# An antibody Fv against the S4 domain of tyrosine–tRNA ligase

The target was the S4 RNA-binding domain of *Trichormus variabilis* tyrosine–tRNA ligase, the enzyme that attaches tyrosine to its tRNA.

Target sequence: VKLAYLLGATGLCKSTGEGKRKIQEGGVRLDGDRISDADTIFQQPDELQGRVLQVGKNKFVRLVL

Starting antibody Fv: VH: QVQLVQSGAEVKKPGSSVKVSCKASGYGFEVLLFSWVRQAPGQGLEYLGYIILVLDSINYNEKFKGRVTITADKSTSTAYMELSSLRSEDTAVYYCARHSIVEIGNRQGEVWGQGTMVTVSS VL: DVVMTQSPLSLPVTLGQPASISCRSSQSLYHSYLGTNLNWFQQRPGQSPRRLIYKASIRDSGVPDRFSGSGSGTDFTLKISRVEAEDVGVYYCMQTLHNPRTFGQGTKLEIK

Predicted complex (target, then binder):
Amino acid sequence: VKLAYLLGATGLCKSTGEGKRKIQEGGVRLDGDRISDADTIFQQPDELQGRVLQVGKNKFVRLVL
Amino acid sequence: QVQLVQSGAEVKKPGSSVKVSCKASGYGFEVLLFSWVRQAPGQGLEYLGYIILVLDSINYNEKFKGRVTITADKSTSTAYMELSSLRSEDTAVYYCARHSIVEIGNRQGEVWGQGTMVTVSS
Amino acid sequence: DVVMTQSPLSLPVTLGQPASISCRSSQSLYHSYLGTNLNWFQQRPGQSPRRLIYKASIRDSGVPDRFSGSGSGTDFTLKISRVEAEDVGVYYCMQTLHNPRTFGQGTKLEIK
């Protein structure tokens, strides 16, 4: 799954496009670590289980499978 | 406000298949985890497996491997469970349940469907 | 499969008195990111199950505060501080860490 798609699907962003822009702007973190590559892909669910996605200062979700 | 509506009761012969549907309403279908659980008459709960559409992730209880197929249709917001090669021991109420894989503030709502009775008899 | 063992299996209780249900797992349910992966469910007569507690101790939305969960590792407890008539039903623990997810056998709570 693409990170930008996941940002849209989780509601942290309005769309995949907004997700991509937020990554490019440096506004996206996974477990506190900034992700800069807008084309970041997660191949397995284990890469996301229990992790916290963040957009900006105030928008957080934890992924709990 | 959020509901899971399952398909109606079914009576099946041994050796046939059954496909139970579970229609979700509301936002975020792709980030829902749909679980399938069954309960034989007078018995406890047994977990069959789950599906998460956004992750393309499906997990099956190995006890049912080869007989159970779990799918989902995003366009109709519906999850499905199909059980093949039915036996009398498969007579049970089949439940779907869902929760969001997105946890905010340690809240994670869970909703159950009404259940679908599947009776397998000759 | 991880075996979940509940005790007691039958629990007659006087209205207004406390009740306690034990659940033991055959493997640890702790995860470093997820915490404790133990849920409690209530199934009233003729109804679908309802989640009461997740992560061992967090009440789900709309669950009365007379329900509480505790425990860690392999030993868990559901407590009802004051049993009410609507609490009649079967209670299940379930672990969500190990595949397949597994339930305990159930504890039938009834008013004596």

The site combined a helical surface (Tyr5, Leu6, Ala9 and Thr10), the stretch from Pro45 to Arg51, and the C-terminal strand and tail from Phe60 to Leu65. Target residues carry no prefix, while H: and L: mark the antibody's heavy and light chains, each numbered sequentially. Nothing was measured at the bench; all structures and outcomes are computational predictions.

Each variant was built on, and compared with, the best design so far, called the incumbent.

## 1. H:Ser57Leu/L:Tyr33Arg

H:Ser57Leu/L:Tyr33Arg was predicted to bind better than the starting design and became the incumbent. In CDR-H2, leucine packed against Pro45, which serine had only grazed, and nearby H:Leu55 gained contact with Val1. In CDR-L1, arginine lay against Gly50 and Arg51 as tyrosine had, but traded a hydrogen bond to Arg51 for bonds to the backbone of Asp46 and Gln49. Together, the gains apparently outweighed placing a positive charge near Arg51, although neither mutation could be credited alone.

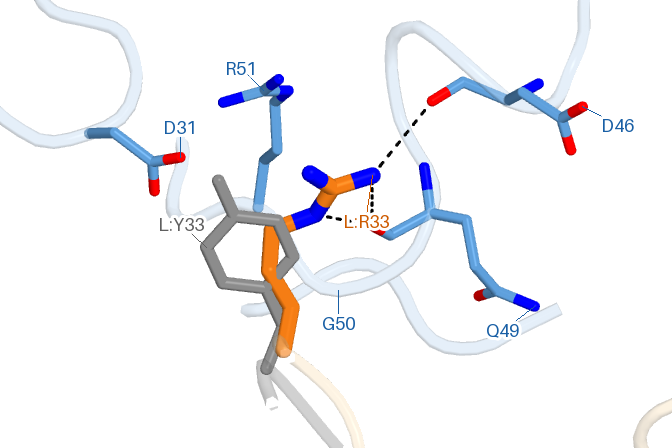
L:Tyr33Arg, with the old side chain in gray, the new one in orange, and target residues Asp31, Asp46, Gln49, Gly50 and Arg51 in blue. These views use one predicted model apiece and draw its polar contacts as dashes; only those that persist from model to model count as bonds in the text.

## 2. H:Gln108Met

With H:Gln108Met, predicted binding was essentially unchanged, so the incumbent stayed. This CDR-H3 glutamine had only brushed Val64, and methionine made no lasting contact, suggesting a peripheral position.

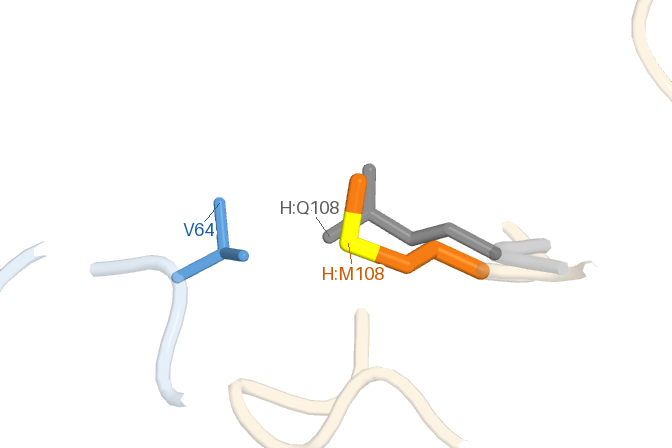
H:Gln108Met, shown with target Val64.

## 3. H:Val31Trp

H:Val31Trp was predicted to destabilize the complex severely and was dropped. Valine in CDR-H1 had rested against Ala9 and Thr10, whereas the variant could not be placed reliably on the target. Such short target side chains let a partner approach the helix closely, probably leaving too little room for an indole ring.

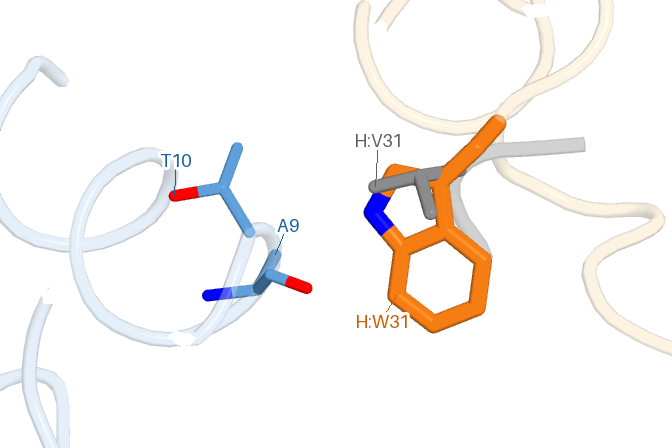
H:Val31Trp, shown with target Ala9 and Thr10.

## 4. L:Arg33Glu/L:Arg101Asp

Predicted binding was far weaker with L:Arg33Glu/L:Arg101Asp, and neither mutation was kept. L:Arg33 had hydrogen-bonded to the backbone of Asp46 and Gln49, and L:Arg101 in CDR-L3 to that of Leu65. Carboxylates cannot donate hydrogen bonds to backbone oxygens, which may explain the loss. The variant's binding geometry was uncertain, however, and the charge reversals were not tested separately.

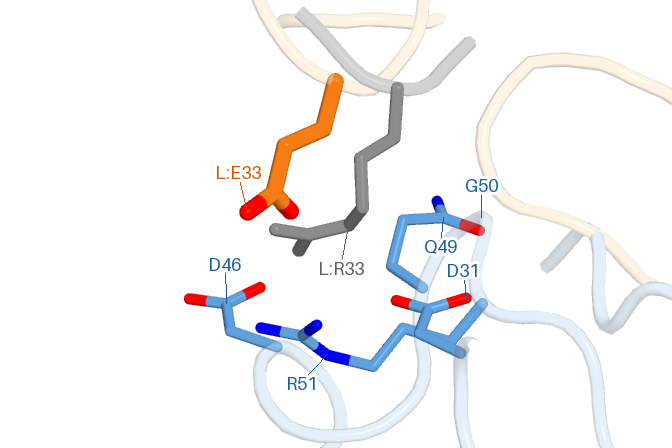
L:Arg33Glu laid onto the earlier design's pose, with target Asp46, Gln49, Gly50 and Arg51.

## 5. L:Arg33Leu

L:Arg33Leu underperformed the incumbent in silico, so arginine remained. Leucine still touched Gly50 but lost the packing against Arg51 and the hydrogen bonds to Asp46 and Gln49. Arginine's reach and donor groups thus seemed worth more than relief from the like charge of Arg51.

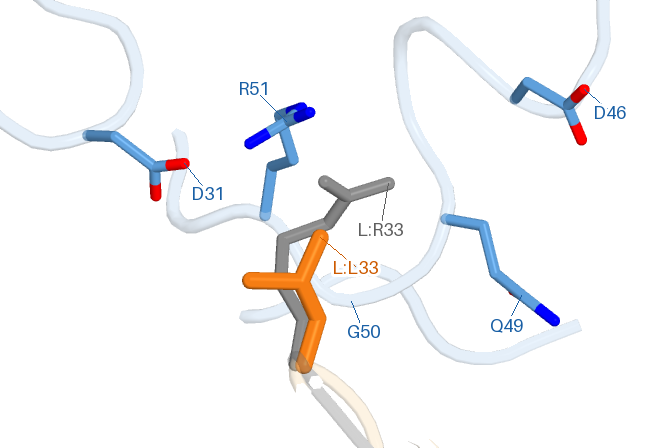
L:Arg33Leu, shown with target Asp46, Gln49, Gly50 and Arg51.

## 6. H:Ile52Tyr/H:Leu55Val

The CDR-H2 pair H:Ile52Tyr/H:Leu55Val was predicted to bind much worse and was discarded. Both original residues had packed against Leu65, with H:Leu55 also reaching Val1. No dependable arrangement emerged for the variant. Enlarging one side chain while shortening the other plausibly spoiled the hydrophobic fit around Leu65, though either change might have sufficed.

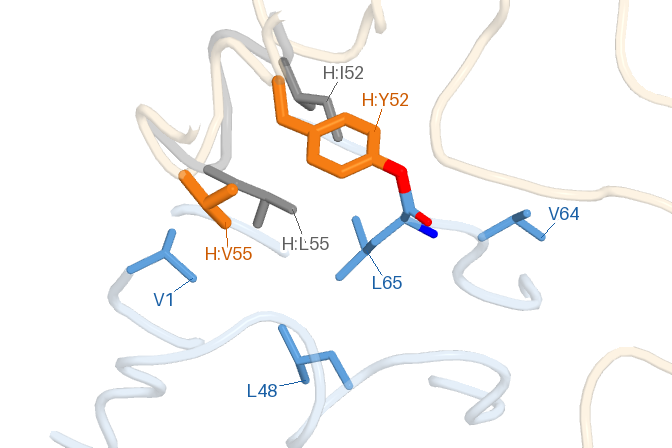
H:Ile52Tyr/H:Leu55Val, shown with target Val1, Leu48, Val64 and Leu65.

## 7. H:Val54Tyr

H:Val54Tyr weakened predicted binding and was not carried forward. Valine in CDR-H2 had nestled against Tyr5 and Leu6; tyrosine instead made a backbone hydrogen bond with Tyr5.

The effects spread. H:Leu55 left Leu65 and met Tyr5 and Leu6, and H:Tyr50 gained contact with Pro45, while the hydrogen bonds from H:Glu30 to Tyr5 and from L:Arg33 to the Asp46 backbone disappeared. The larger ring appeared to force a rearrangement that cost more than its new contacts returned.

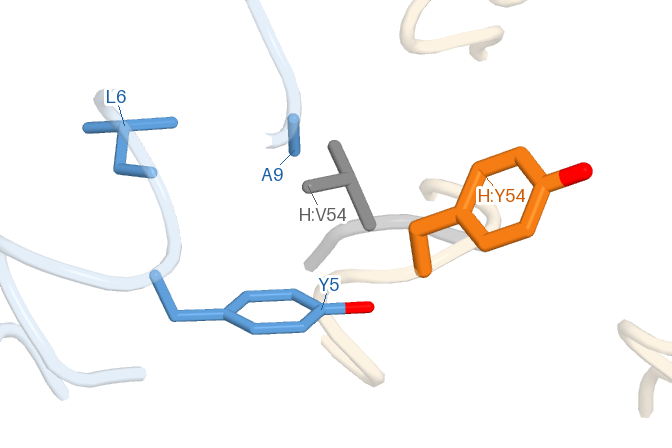
H:Val54Tyr, shown with target Tyr5, Leu6 and Ala9.

## 8. H:Leu33His

H:Leu33His outperformed the incumbent in silico and replaced it. Leucine in CDR-H1 had packed against Leu65, which histidine only skimmed, but H:Ile101 in CDR-H3 gained packing against Val64. The benefit may therefore have been indirect; the histidine's own contacts did not explain it.

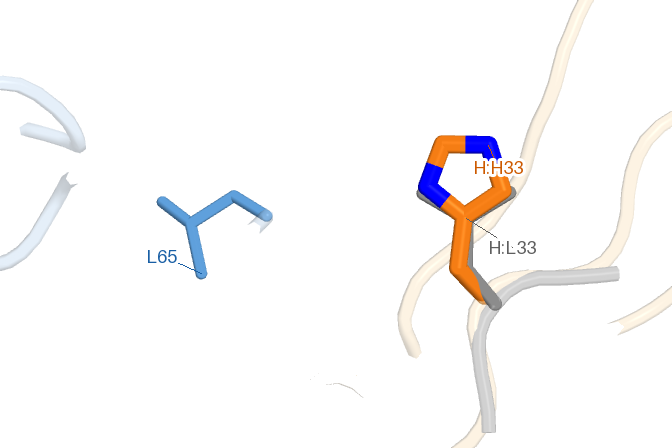
H:Leu33His, shown with target Leu65.

## 9. H:Leu57Ile/H:Val102Pro

H:Leu57Ile/H:Val102Pro was predicted to destabilize the complex, and the incumbent stood. Isoleucine preserved the contact with Pro45, and proline in CDR-H3 preserved those with Thr10 and Val61. There were even gains: H:His33 packed against Leu65, H:Ile101 reached Leu63, and H:His99 hydrogen-bonded to the Val64 backbone.

However, H:Glu103 lost its salt bridge to Arg62. Proline restricts backbone geometry and might have repositioned its neighbor, but a contribution from H:Leu57Ile could not be excluded.

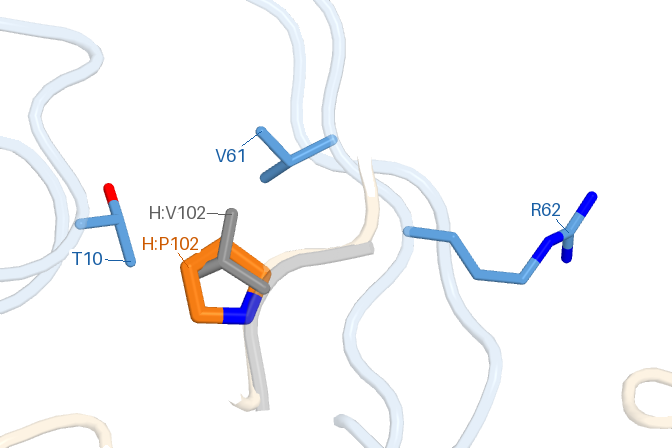
H:Val102Pro, shown with target Thr10, Val61 and Arg62.

## 10. H:Ile101Leu

H:Ile101Leu made predicted binding far weaker and was rejected. Leucine retained the main-chain hydrogen bond with Val64 and the contact with Leu65, but no longer packed against Val64. Isoleucine branches closer to the backbone and favors extended conformations, which may suit pairing with the target's tail. Still, the contact change was small for so large a loss.

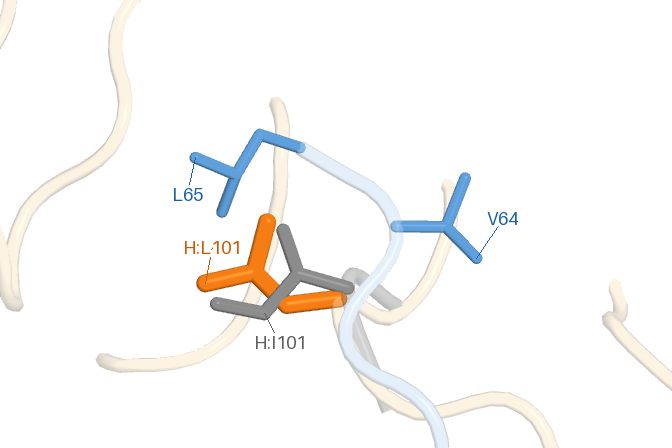
H:Ile101Leu, shown with target Val64 and Leu65.

## 11. H:His99Arg/L:Arg101Ala

H:His99Arg/L:Arg101Ala was predicted to stabilize the complex and became the incumbent. Histidine in CDR-H3 had scarcely reached Val64 and Leu65; arginine hydrogen-bonded to the backbone of both and packed against Val64. L:Arg101 had by then been only in glancing contact with Leu65, and alanine made no persistent contact. The heavy chain seemed to offer a better position from which an arginine could reach the tail, although the mutations' separate effects remained unknown.

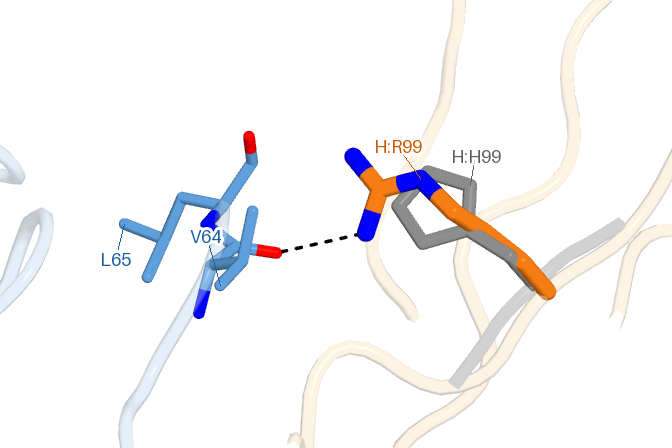
H:His99Arg, shown with target Val64 and Leu65.

## 12. H:Val102Pro/L:Ile58Asn

H:Val102Pro/L:Ile58Asn greatly underperformed in silico and was set aside. H:Val102 had sat against Thr10 and Val61, while L:Ile58 in CDR-L2 had no regular contact with the target. That made proline the likelier cause, but the modelled complex was too uncertain to show what changed.

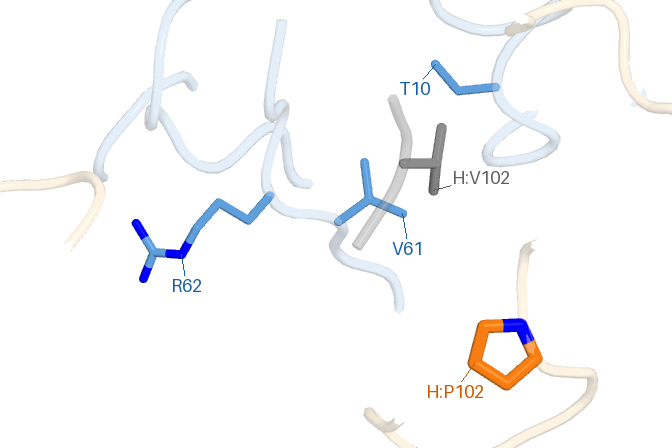
H:Val102Pro laid onto the earlier design's pose, with target Thr10, Val61 and Arg62.

## 13. H:Val102Pro/L:Thr36Asn

H:Val102Pro/L:Thr36Asn was predicted to bind far worse, leaving the incumbent in place. L:Thr36 in CDR-L1 had not consistently touched the target, and again no trustworthy binding mode emerged. Proline may have distorted CDR-H3 between H:Ile101 and H:Glu103, both of which had paired with the target's backbone.

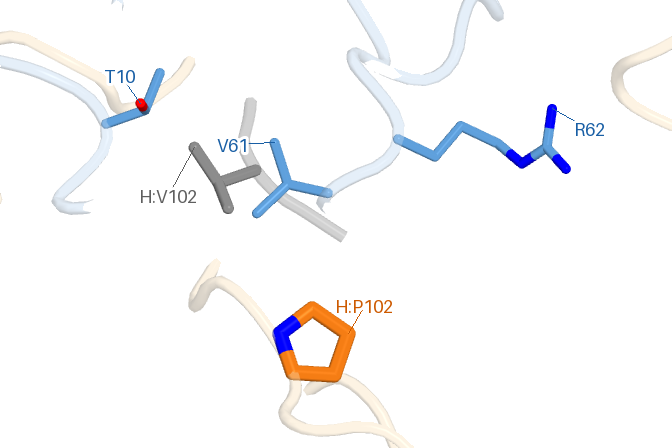
H:Val102Pro superimposed on the earlier design's pose, with target Thr10, Val61 and Arg62.

## 14. H:Val102Pro/L:Leu97Ser

For H:Val102Pro/L:Leu97Ser, predicted binding was much weaker, and the pair was dropped. L:Leu97 in CDR-L3 had lacked a stable target contact, and the variant's placement was unresolved. Every variant containing H:Val102Pro had now lost ground, which implicated proline, although it was never tested alone and its partners could have acted indirectly.

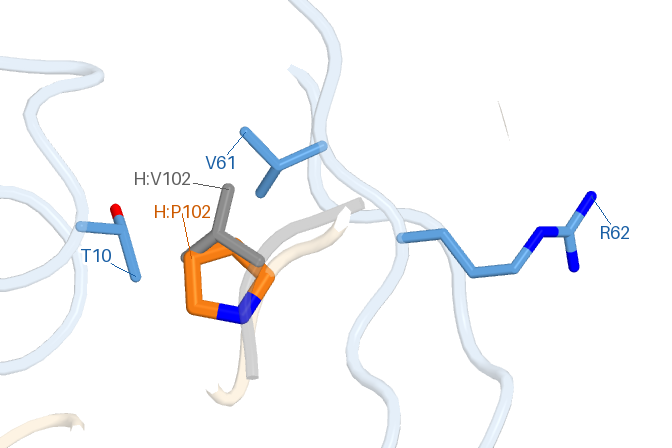
H:Val102Pro, drawn with target Thr10, Val61 and Arg62.

## 15. H:Arg99Ile/H:Ile101Trp

H:Arg99Ile/H:Ile101Trp was predicted to destabilize the complex greatly and was not kept. Both original residues had engaged Val64 and Leu65, and the variant yielded no reliable structure of the complex. An isoleucine side chain cannot replace arginine's hydrogen bonds, and tryptophan may have crowded a position where even leucine fared poorly. Either could account for the result.

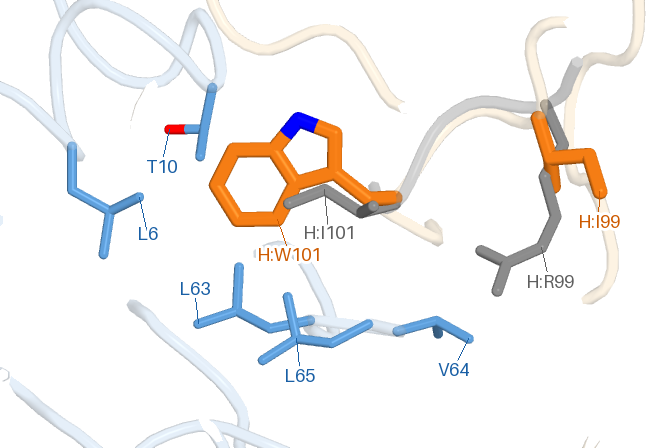
H:Arg99Ile/H:Ile101Trp, shown with target Leu6, Thr10, Leu63, Val64 and Leu65.

## The final design

Variant 11 was the overall best, with far stronger predicted binding than the start and a confidently modelled interface. It carried H:Leu33His/H:Ser57Leu/H:His99Arg/L:Tyr33Arg/L:Arg101Ala.

Final sequence: VH: QVQLVQSGAEVKKPGSSVKVSCKASGYGFEVLHFSWVRQAPGQGLEYLGYIILVLDLINYNEKFKGRVTITADKSTSTAYMELSSLRSEDTAVYYCARRSIVEIGNRQGEVWGQGTMVTVSS VL: DVVMTQSPLSLPVTLGQPASISCRSSQSLYHSRLGTNLNWFQQRPGQSPRRLIYKASIRDSGVPDRFSGSGSGTDFTLKISRVEAEDVGVYYCMQTLHNPATFGQGTKLEIK

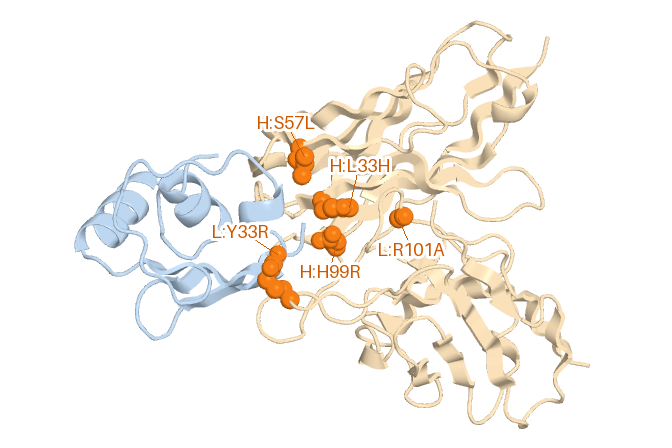
The whole final complex, with the target in pale blue, the binder in pale orange, and side chains that differ from the start as orange spheres.

## What this target wants from a binder

The predictions favored a CDR-H3 that followed the target's C-terminal backbone. H:Ile101 and H:Glu103 made main-chain hydrogen bonds with Val64 and Arg62, respectively, and the glutamate added a salt bridge to Arg62. Beta-branched H:Ile101, H:Val102 and H:Ile104 supplied the packing.

Around that core, they favored aliphatic side chains: H:Val31 and H:Val54 against the helix, H:Ile52 and H:Leu55 around Leu65, and H:Leu57 on Pro45. Long hydrogen-bond donors suited the exposed backbone, with H:Arg99 reaching Val64 and Leu65, and L:Arg33 reaching Gln49. Histidine was preferred over leucine at H:33.

The predictions argued against large aromatics at H:31 or H:54, and against leucine at H:101 or L:33. Less directly, paired mutations warned against proline at H:102, acidic residues at L:33 and L:101, and resizing the CDR-H2 side chains around Leu65.